User: The target is a bacterial tyrosine specific protein phosphatases domain-containing protein: MTDQTDGASFGCNWISLGNGRLTLWHRPGARAVSQLKAFGCDCILTLLSHREGAPAVGKLAELAGLEWVWLPLENGQPPRGSAAESILLALPALAERLNAGRSILVHCSAGIHRTGMVAYALLRWYGHDEDRALAIIGEMRAHTGEGIQRKQIDWGNETVPLGSRV

The starting nanobody, numbered sequentially along its chain, is: DVQLVESGGGVVQPGGSLRLSCVASGYTSIVYIYGWYRQAPGKEREKVAHISKFGTTRYADSAKGRFTISRDESKNTVYLQMNSLRPEDTAAYYCRAVPARTPRDYWGQGTLVTVSS

Co-folded model of the target and the binder:
Amino acid sequence: MTDQTDGASFGCNWISLGNGRLTLWHRPGARAVSQLKAFGCDCILTLLSHREGAPAVGKLAELAGLEWVWLPLENGQPPRGSAAESILLALPALAERLNAGRSILVHCSAGIHRTGMVAYALLRWYGHDEDRALAIIGEMRAHTGEGIQRKQIDWGNETVPLGSRV
Amino acid sequence: DVQLVESGGGVVQPGGSLRLSCVASGYTSIVYIYGWYRQAPGKEREKVAHISKFGTTRYADSAKGRFTISRDESKNTVYLQMNSLRPEDTAAYYCRAVPARTPRDYWGQGTLVTVSS
Repeated sequence: MTDQTDGASFGCNWISLGNGRLTLWHRPGARAVSQLKAFGCDCILTLLSHREGAPAVGKLAELAGLEWVWLPLENGQPPRGSAAESILLALPALAERLNAGRSILVHCSAGIHRTGMVAYALLRWYGHDEDRALAIIGEMRAHTGEGIQRKQIDWGNETVPLGSRV
Repeated sequence: DVQLVESGGGVVQPGGSLRLSCVASGYTSIVYIYGWYRQAPGKEREKVAHISKFGTTRYADSAKGRFTISRDESKNTVYLQMNSLRPEDTAAYYCRAVPARTPRDYWGQGTLVTVSS
């Protein structure tokens, strides 16, 4: 059972996944990053491109004593080639962190399309069917659940078919 | 827990319409998505449509343009309006409630739709 009250100050909720927790958010500013450890965060997964200033988030995470994982995505379009391969390689590594009890916050700029797409794929990795994964995403962050697009869901379904992992 | 009761099934001619209802009771506040599924004889159960608590809907390709999912929050009821029905729509139709914070599946008993001339 997850603690549904933890996200009130940030407008998002932690959801249990593996032995850890996952949540979703928009790009955090310096003040917010400084507060994430008290919020229960262990790790920030940044989906911003270099041009969008992802390394600045990384510096803030380091100063706050948080692990920083960078998976750059240019936009919310279904990725191809090396970008798609990068996500596929990242899924087991993220699952390993979650299974070790880590709490991970995933973000992009608005926390909707790229964030929703990666979160959906990770939930598929854990074996959730489409409706279950979408319910979990919406509970983590309402804006993400409302805004995730069909193409992002379809990419996750094609890339991480239900039952491909145990 | 959540209980689901479907109604509105029946026999209809091709081109006809039916409106299915799914009345939810119990701890319905935990439900994030309501869905309609169907199972024809000898086939696997397949998704038809869903509606989230935000009102976002999604349809299977076979249902797009003909079926409409909706909900009346005040009555805890989810509807499936089925228009332009075809013989291949013949199936048992089931309502599903999907909460975000429990792995439990909540399913109704089903309501039978038969489309035949």

Reply: Every structure here is a prediction, and every statement about binding is inferred from those structures rather than measured.

User: What does A100N do in the nanobody's CDR3?

Reply: It is predicted to bind far worse. A100 rests against the target's A135 and E139, whereas the mutant has no reliable pose. Asparagine is larger and more polar, and probably fits poorly where a methyl group sits snugly.

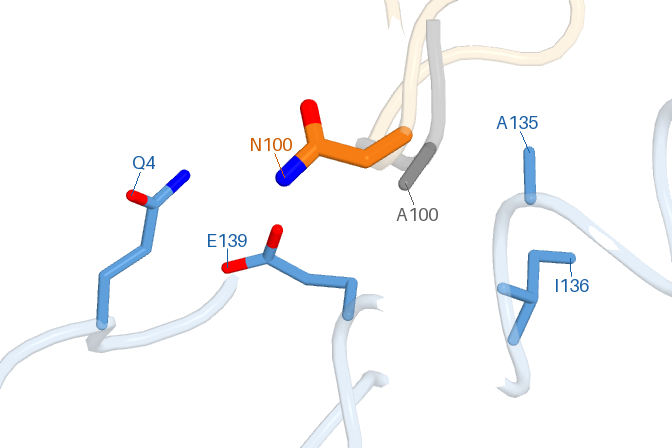
A100N is overlaid on the earlier pose near target A135, I136 and E139, with the old side chain gray, the new one orange and target residues blue. In every panel, a dashed line is a polar contact in that particular model; the discussion ignores those that don't recur across predictions.

User: How about Y32V/R101K?

Reply: Predicted binding is far worse, with no dependable placement. In CDR1, Y32 lies across target A135, G138 and E139. In CDR3, R101 hydrogen-bonds to the backbone of target W14, touches I15 and forms a salt bridge with E139. Both side chains get shorter, and this mutant cannot separate their effects.

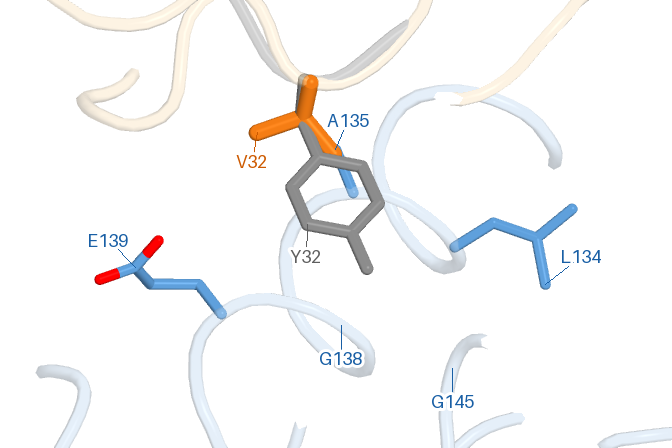
Y32V is overlaid on the earlier pose beside target A135, G138 and E139.

User: And T57A/P103D?

Reply: This pair is predicted to bind better and becomes the working design. Position 57 in CDR2 has no lasting target contact before or after. In CDR3, P103 makes a backbone hydrogen bond to target R132, while D103 only grazes that residue here. A negative charge near arginine could help, but the contacts don't explain the gain, and either change may contribute.

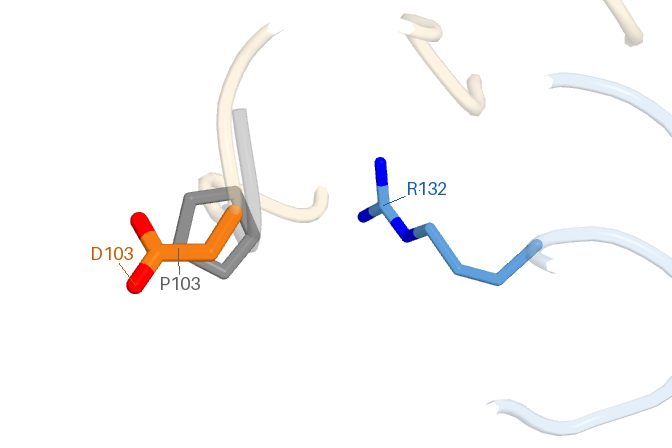
P103D is shown with target R132.

User: What happens with R101Y?

Reply: The mutant is expected to bind far worse and has no trustworthy pose. Tyrosine cannot reproduce arginine's salt bridge to target E139, and its stiff ring may not fit the route toward W14 and I15. The site seems to favor a flexible, positive side chain.

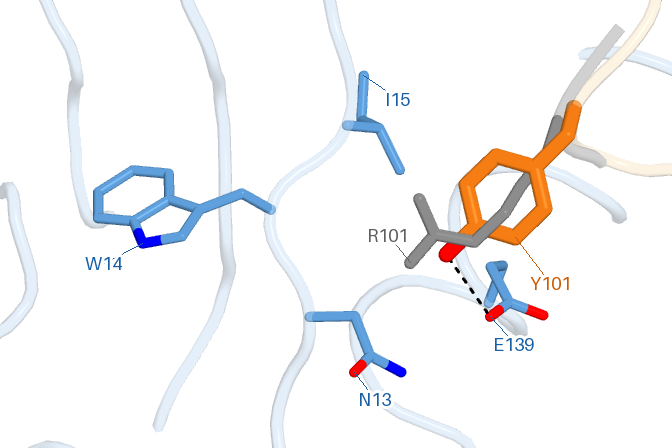
R101Y is shown near target W14, I15 and E139.

User: What about R96H, also in CDR3?

Reply: Binding is predicted to be far worse, and the pose becomes uncertain. R96 forms a salt bridge with target D129, although it also lies near the positive R132. Histidine is shorter and mostly neutral, so losing that bridge probably outweighs any relief from repulsion.

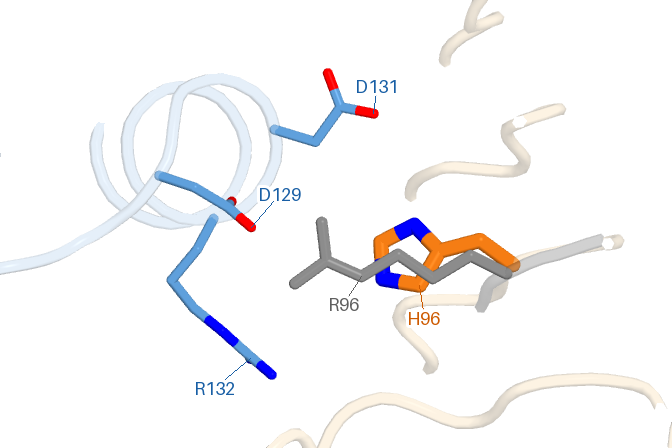
R96H is overlaid on the earlier pose near target D129, D131 and R132.

User: How does D103N compare?

Reply: It is predicted to bind worse. Aspartate grazes target R132, and asparagine brushes both R132 and H128. The two side chains have nearly the same shape, which suggests that the negative charge is useful even without close contact.

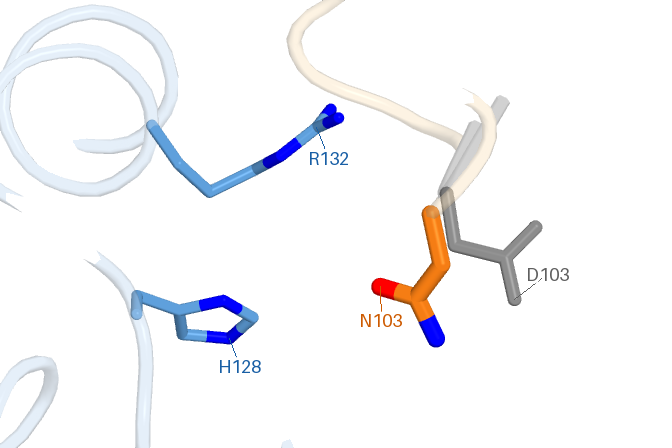
D103N is shown with target H128 and R132.

User: What do the prolines in F54P/V98P do?

Reply: Together they give worse predicted binding. In CDR2, F54 touches target A142 and E146, while P54 retains only E146. In CDR3, P98 keeps valine's contacts with target D131 and R132.

Elsewhere, the nanobody's S52 and T56 lose their hydrogen bonds to target E146, its H50 gains contact with E130, and its R58 replaces K47 as the like charge near R150. Proline may be reshaping a loop, but neither change can be singled out.

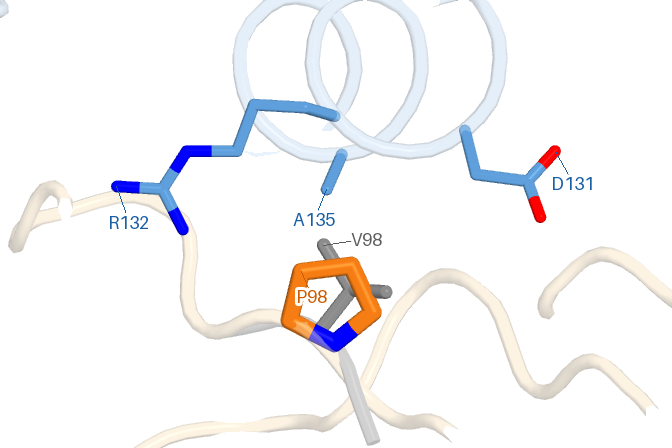
V98P is shown beside target D131, R132 and A135.

User: What is the effect of T56Y in CDR2?

Reply: The prediction is far worse binding, without a credible pose. T56 hydrogen-bonds to target E146. Tyrosine also has a hydroxyl, but holds it much farther out on a bulky ring, which may be hard to accommodate here.

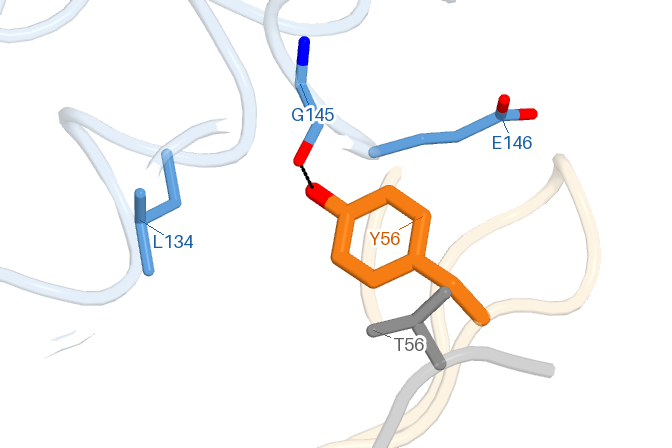
T56Y is shown near target L134, G145 and E146.

User: And F54K?

Reply: This mutant is predicted to bind better, so it is carried forward as the working design. Phenylalanine touches target A142 and E146, and lysine keeps the E146 contact. No salt bridge appears, but a positive charge plausibly suits this acidic neighborhood better than an exposed hydrophobic ring.

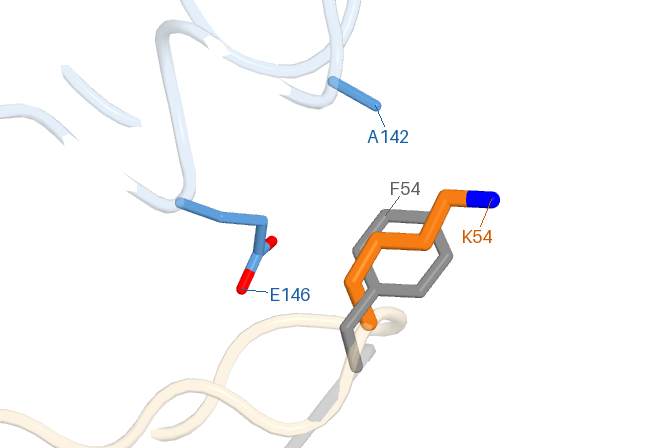
F54K is shown with target A142 and E146.

User: How does I33F/R101W fare?

Reply: It is expected to bind far worse, and no convincing pose emerges. In CDR1, I33 nestles against target D131, L134 and A135, where a ring may be too large. Tryptophan removes R101's charge pairing with target E139, as tyrosine does. Either change could be responsible.

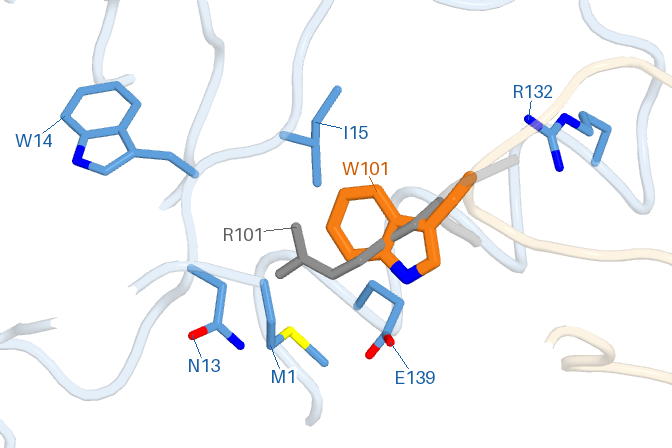
R101W is shown near target W14, I15, R132 and E139.

User: What about Y32N?

Reply: Predicted binding is about the same, so the working design keeps Y32. Tyrosine covers target A135, G138 and E139 and hydrogen-bonds to the G138 backbone. Asparagine still touches A135 and hydrogen-bonds to E139 instead. The nanobody's A100 also gains contact with target I136, and its R96 is no longer close to R132. These gains may offset the lost ring.

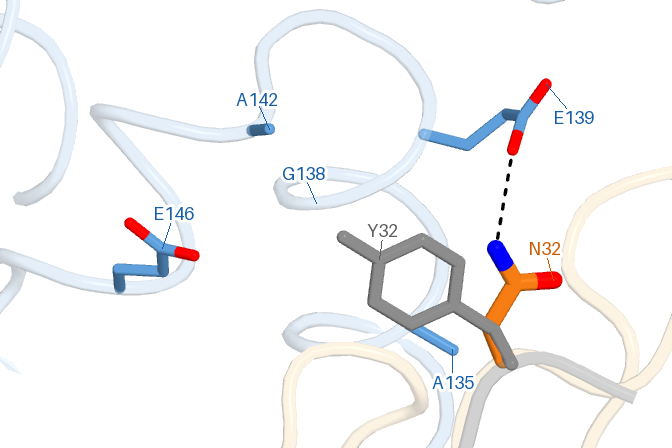
Y32N is shown with target A135, G138 and E139.

User: What does D103Y give?

Reply: It gives far worse predicted binding. In the current working design, D103 makes a backbone hydrogen bond to target R132, whereas Y103 makes only a glancing contact. Tyrosine removes the charge, as asparagine does, and its bulk may also disturb the loop.

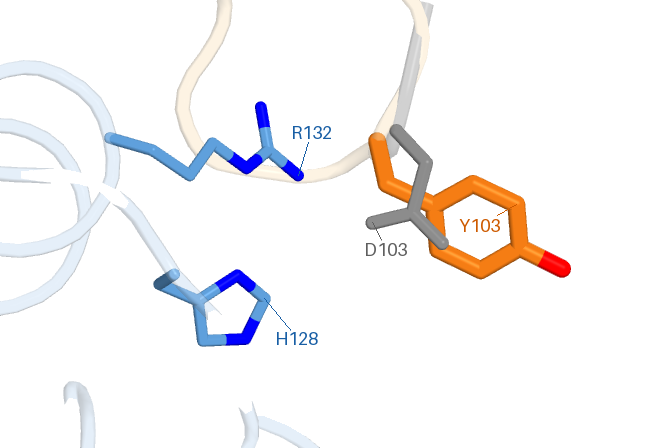
D103Y is shown near target H128 and R132.

User: And I33Y?

Reply: The mutant is predicted to bind worse. Tyrosine keeps isoleucine's contacts with target L134 and A135 but loses D131, and the nanobody's K54 no longer touches target E146. The larger ring may nudge the surfaces out of alignment.

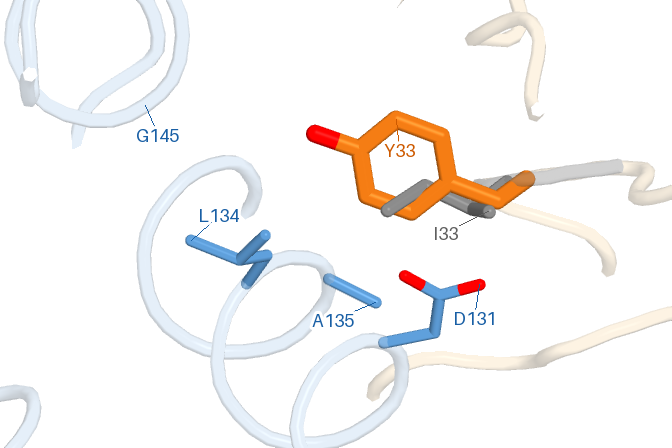
I33Y is shown beside target D131, L134 and A135.

User: How about I30L in CDR1?

Reply: Binding is predicted to be better, and L30 joins the working design. Neither isoleucine nor leucine touches the target consistently, so the contacts offer no explanation. An effect on the shape of CDR1 is possible.

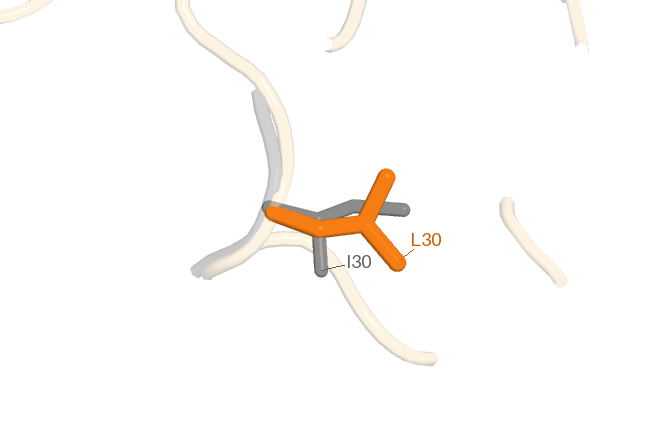
I30L is shown with no target residue close enough to be drawn.

User: What happens with R101K/T102V?

Reply: Predicted binding is essentially unchanged, and the pair is not carried forward. K101 keeps the salt bridge with target E139 but gives up arginine's contacts with W14 and I15. V102 retains threonine's backbone hydrogen bond to target R132, and the nanobody's D103 gains a salt bridge to R132.

Lysine is therefore tolerated at 101 in this setting, which supports a role for positive charge. It also casts suspicion on Y32V in the earlier pair, although the surrounding sequence differs.

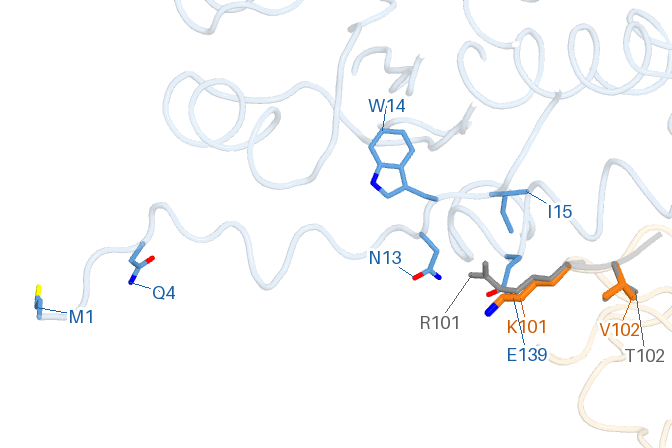
R101K/T102V is shown near target W14, I15 and E139.

User: What about I33L/P99A?

Reply: This pair is expected to bind far worse. L33 touches target D131 but loses L134 and A135, while A99 in CDR3 keeps proline's backbone hydrogen bond to R132. The nanobody's Y32 trades its contacts with target G138 and E139 for a hydrogen bond to E146. Its K53 loses a salt bridge to E139, and its A100 gains contact with I136. Different branching at 33, a looser CDR3 or both could cause this shift.

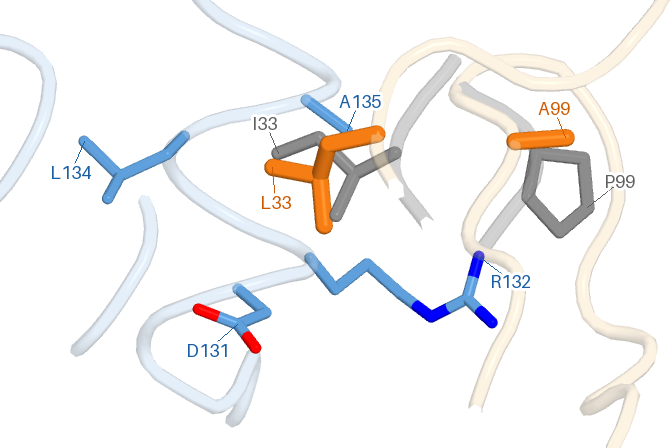
I33L/P99A is shown with target D131, R132, L134 and A135.

User: How does I33V compare?

Reply: Worse binding is predicted. Valine, a carbon shorter, still meets target D131 and A135 but no longer reaches L134. The salt bridge from the nanobody's K53 to target E139 also disappears, as does the unfavorable closeness of its D105 to target D129. Isoleucine appears to offer the best-fitting size and shape among those tried.

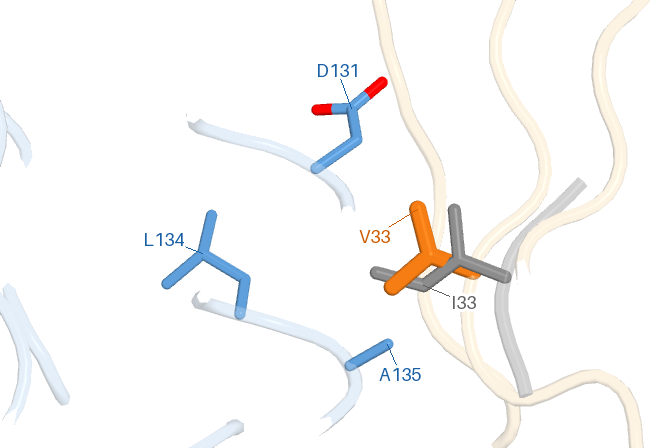
I33V is shown beside target D131, L134 and A135.

User: And T56P?

Reply: It is predicted to bind far worse. T56 now only brushes target E146, while proline presses against it, and the nanobody's K53 loses its salt bridge to target E139. Proline restricts the backbone and cannot donate a hydrogen bond, so it may distort CDR2 despite the closer contact.

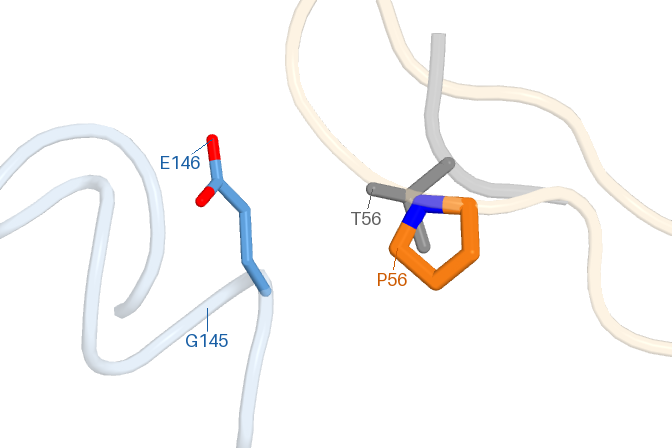
T56P is shown with target G145 and E146.

User: Which design is best overall?

Reply: The working design with I30L/F54K/T57A/P103D, which is predicted to bind far better than the start and has a confidently modelled interface.

Its sequence is: DVQLVESGGGVVQPGGSLRLSCVASGYTSLVYIYGWYRQAPGKEREKVAHISKKGTARYADSAKGRFTISRDESKNTVYLQMNSLRPEDTAAYYCRAVPARTDRDYWGQGTLVTVSS

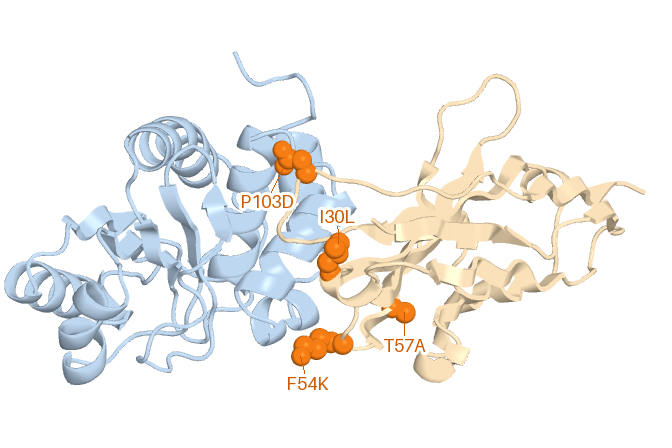
The final complex shows the target in pale blue and the nanobody in pale orange, with side chains that differ from the start as orange spheres.

User: What does this target want from a binder?

Reply: The predictions favor positive side chains facing its acidic residues. The nanobody's R96 pairs with target D129, K47 with E130 and D131, and K53 and R101 with E139, while Y37 and H50 hydrogen-bond to D131. Lysine is also preferred to phenylalanine at nanobody position 54, near target A142 and E146.

Target R132 calls for backbone hydrogen bonds and negative charge. The nanobody's P99 and T102 through R104 supply the former, D105 forms a salt bridge, and aspartate is favored at 103.

Around target L134 and A135, fit seems to matter most, with isoleucine favored at nanobody position 33 and a small alanine at 100. Position 32 accepts tyrosine or asparagine, both able to hydrogen-bond. Threonine is preferred at 56, and leucine at 30 for reasons the contacts leave open.

The predictions argue against aromatic rings at nanobody positions 33, 56, 101 and 103, proline at 56, a larger polar residue at 100, and removing the charge at 96, 101 or 103.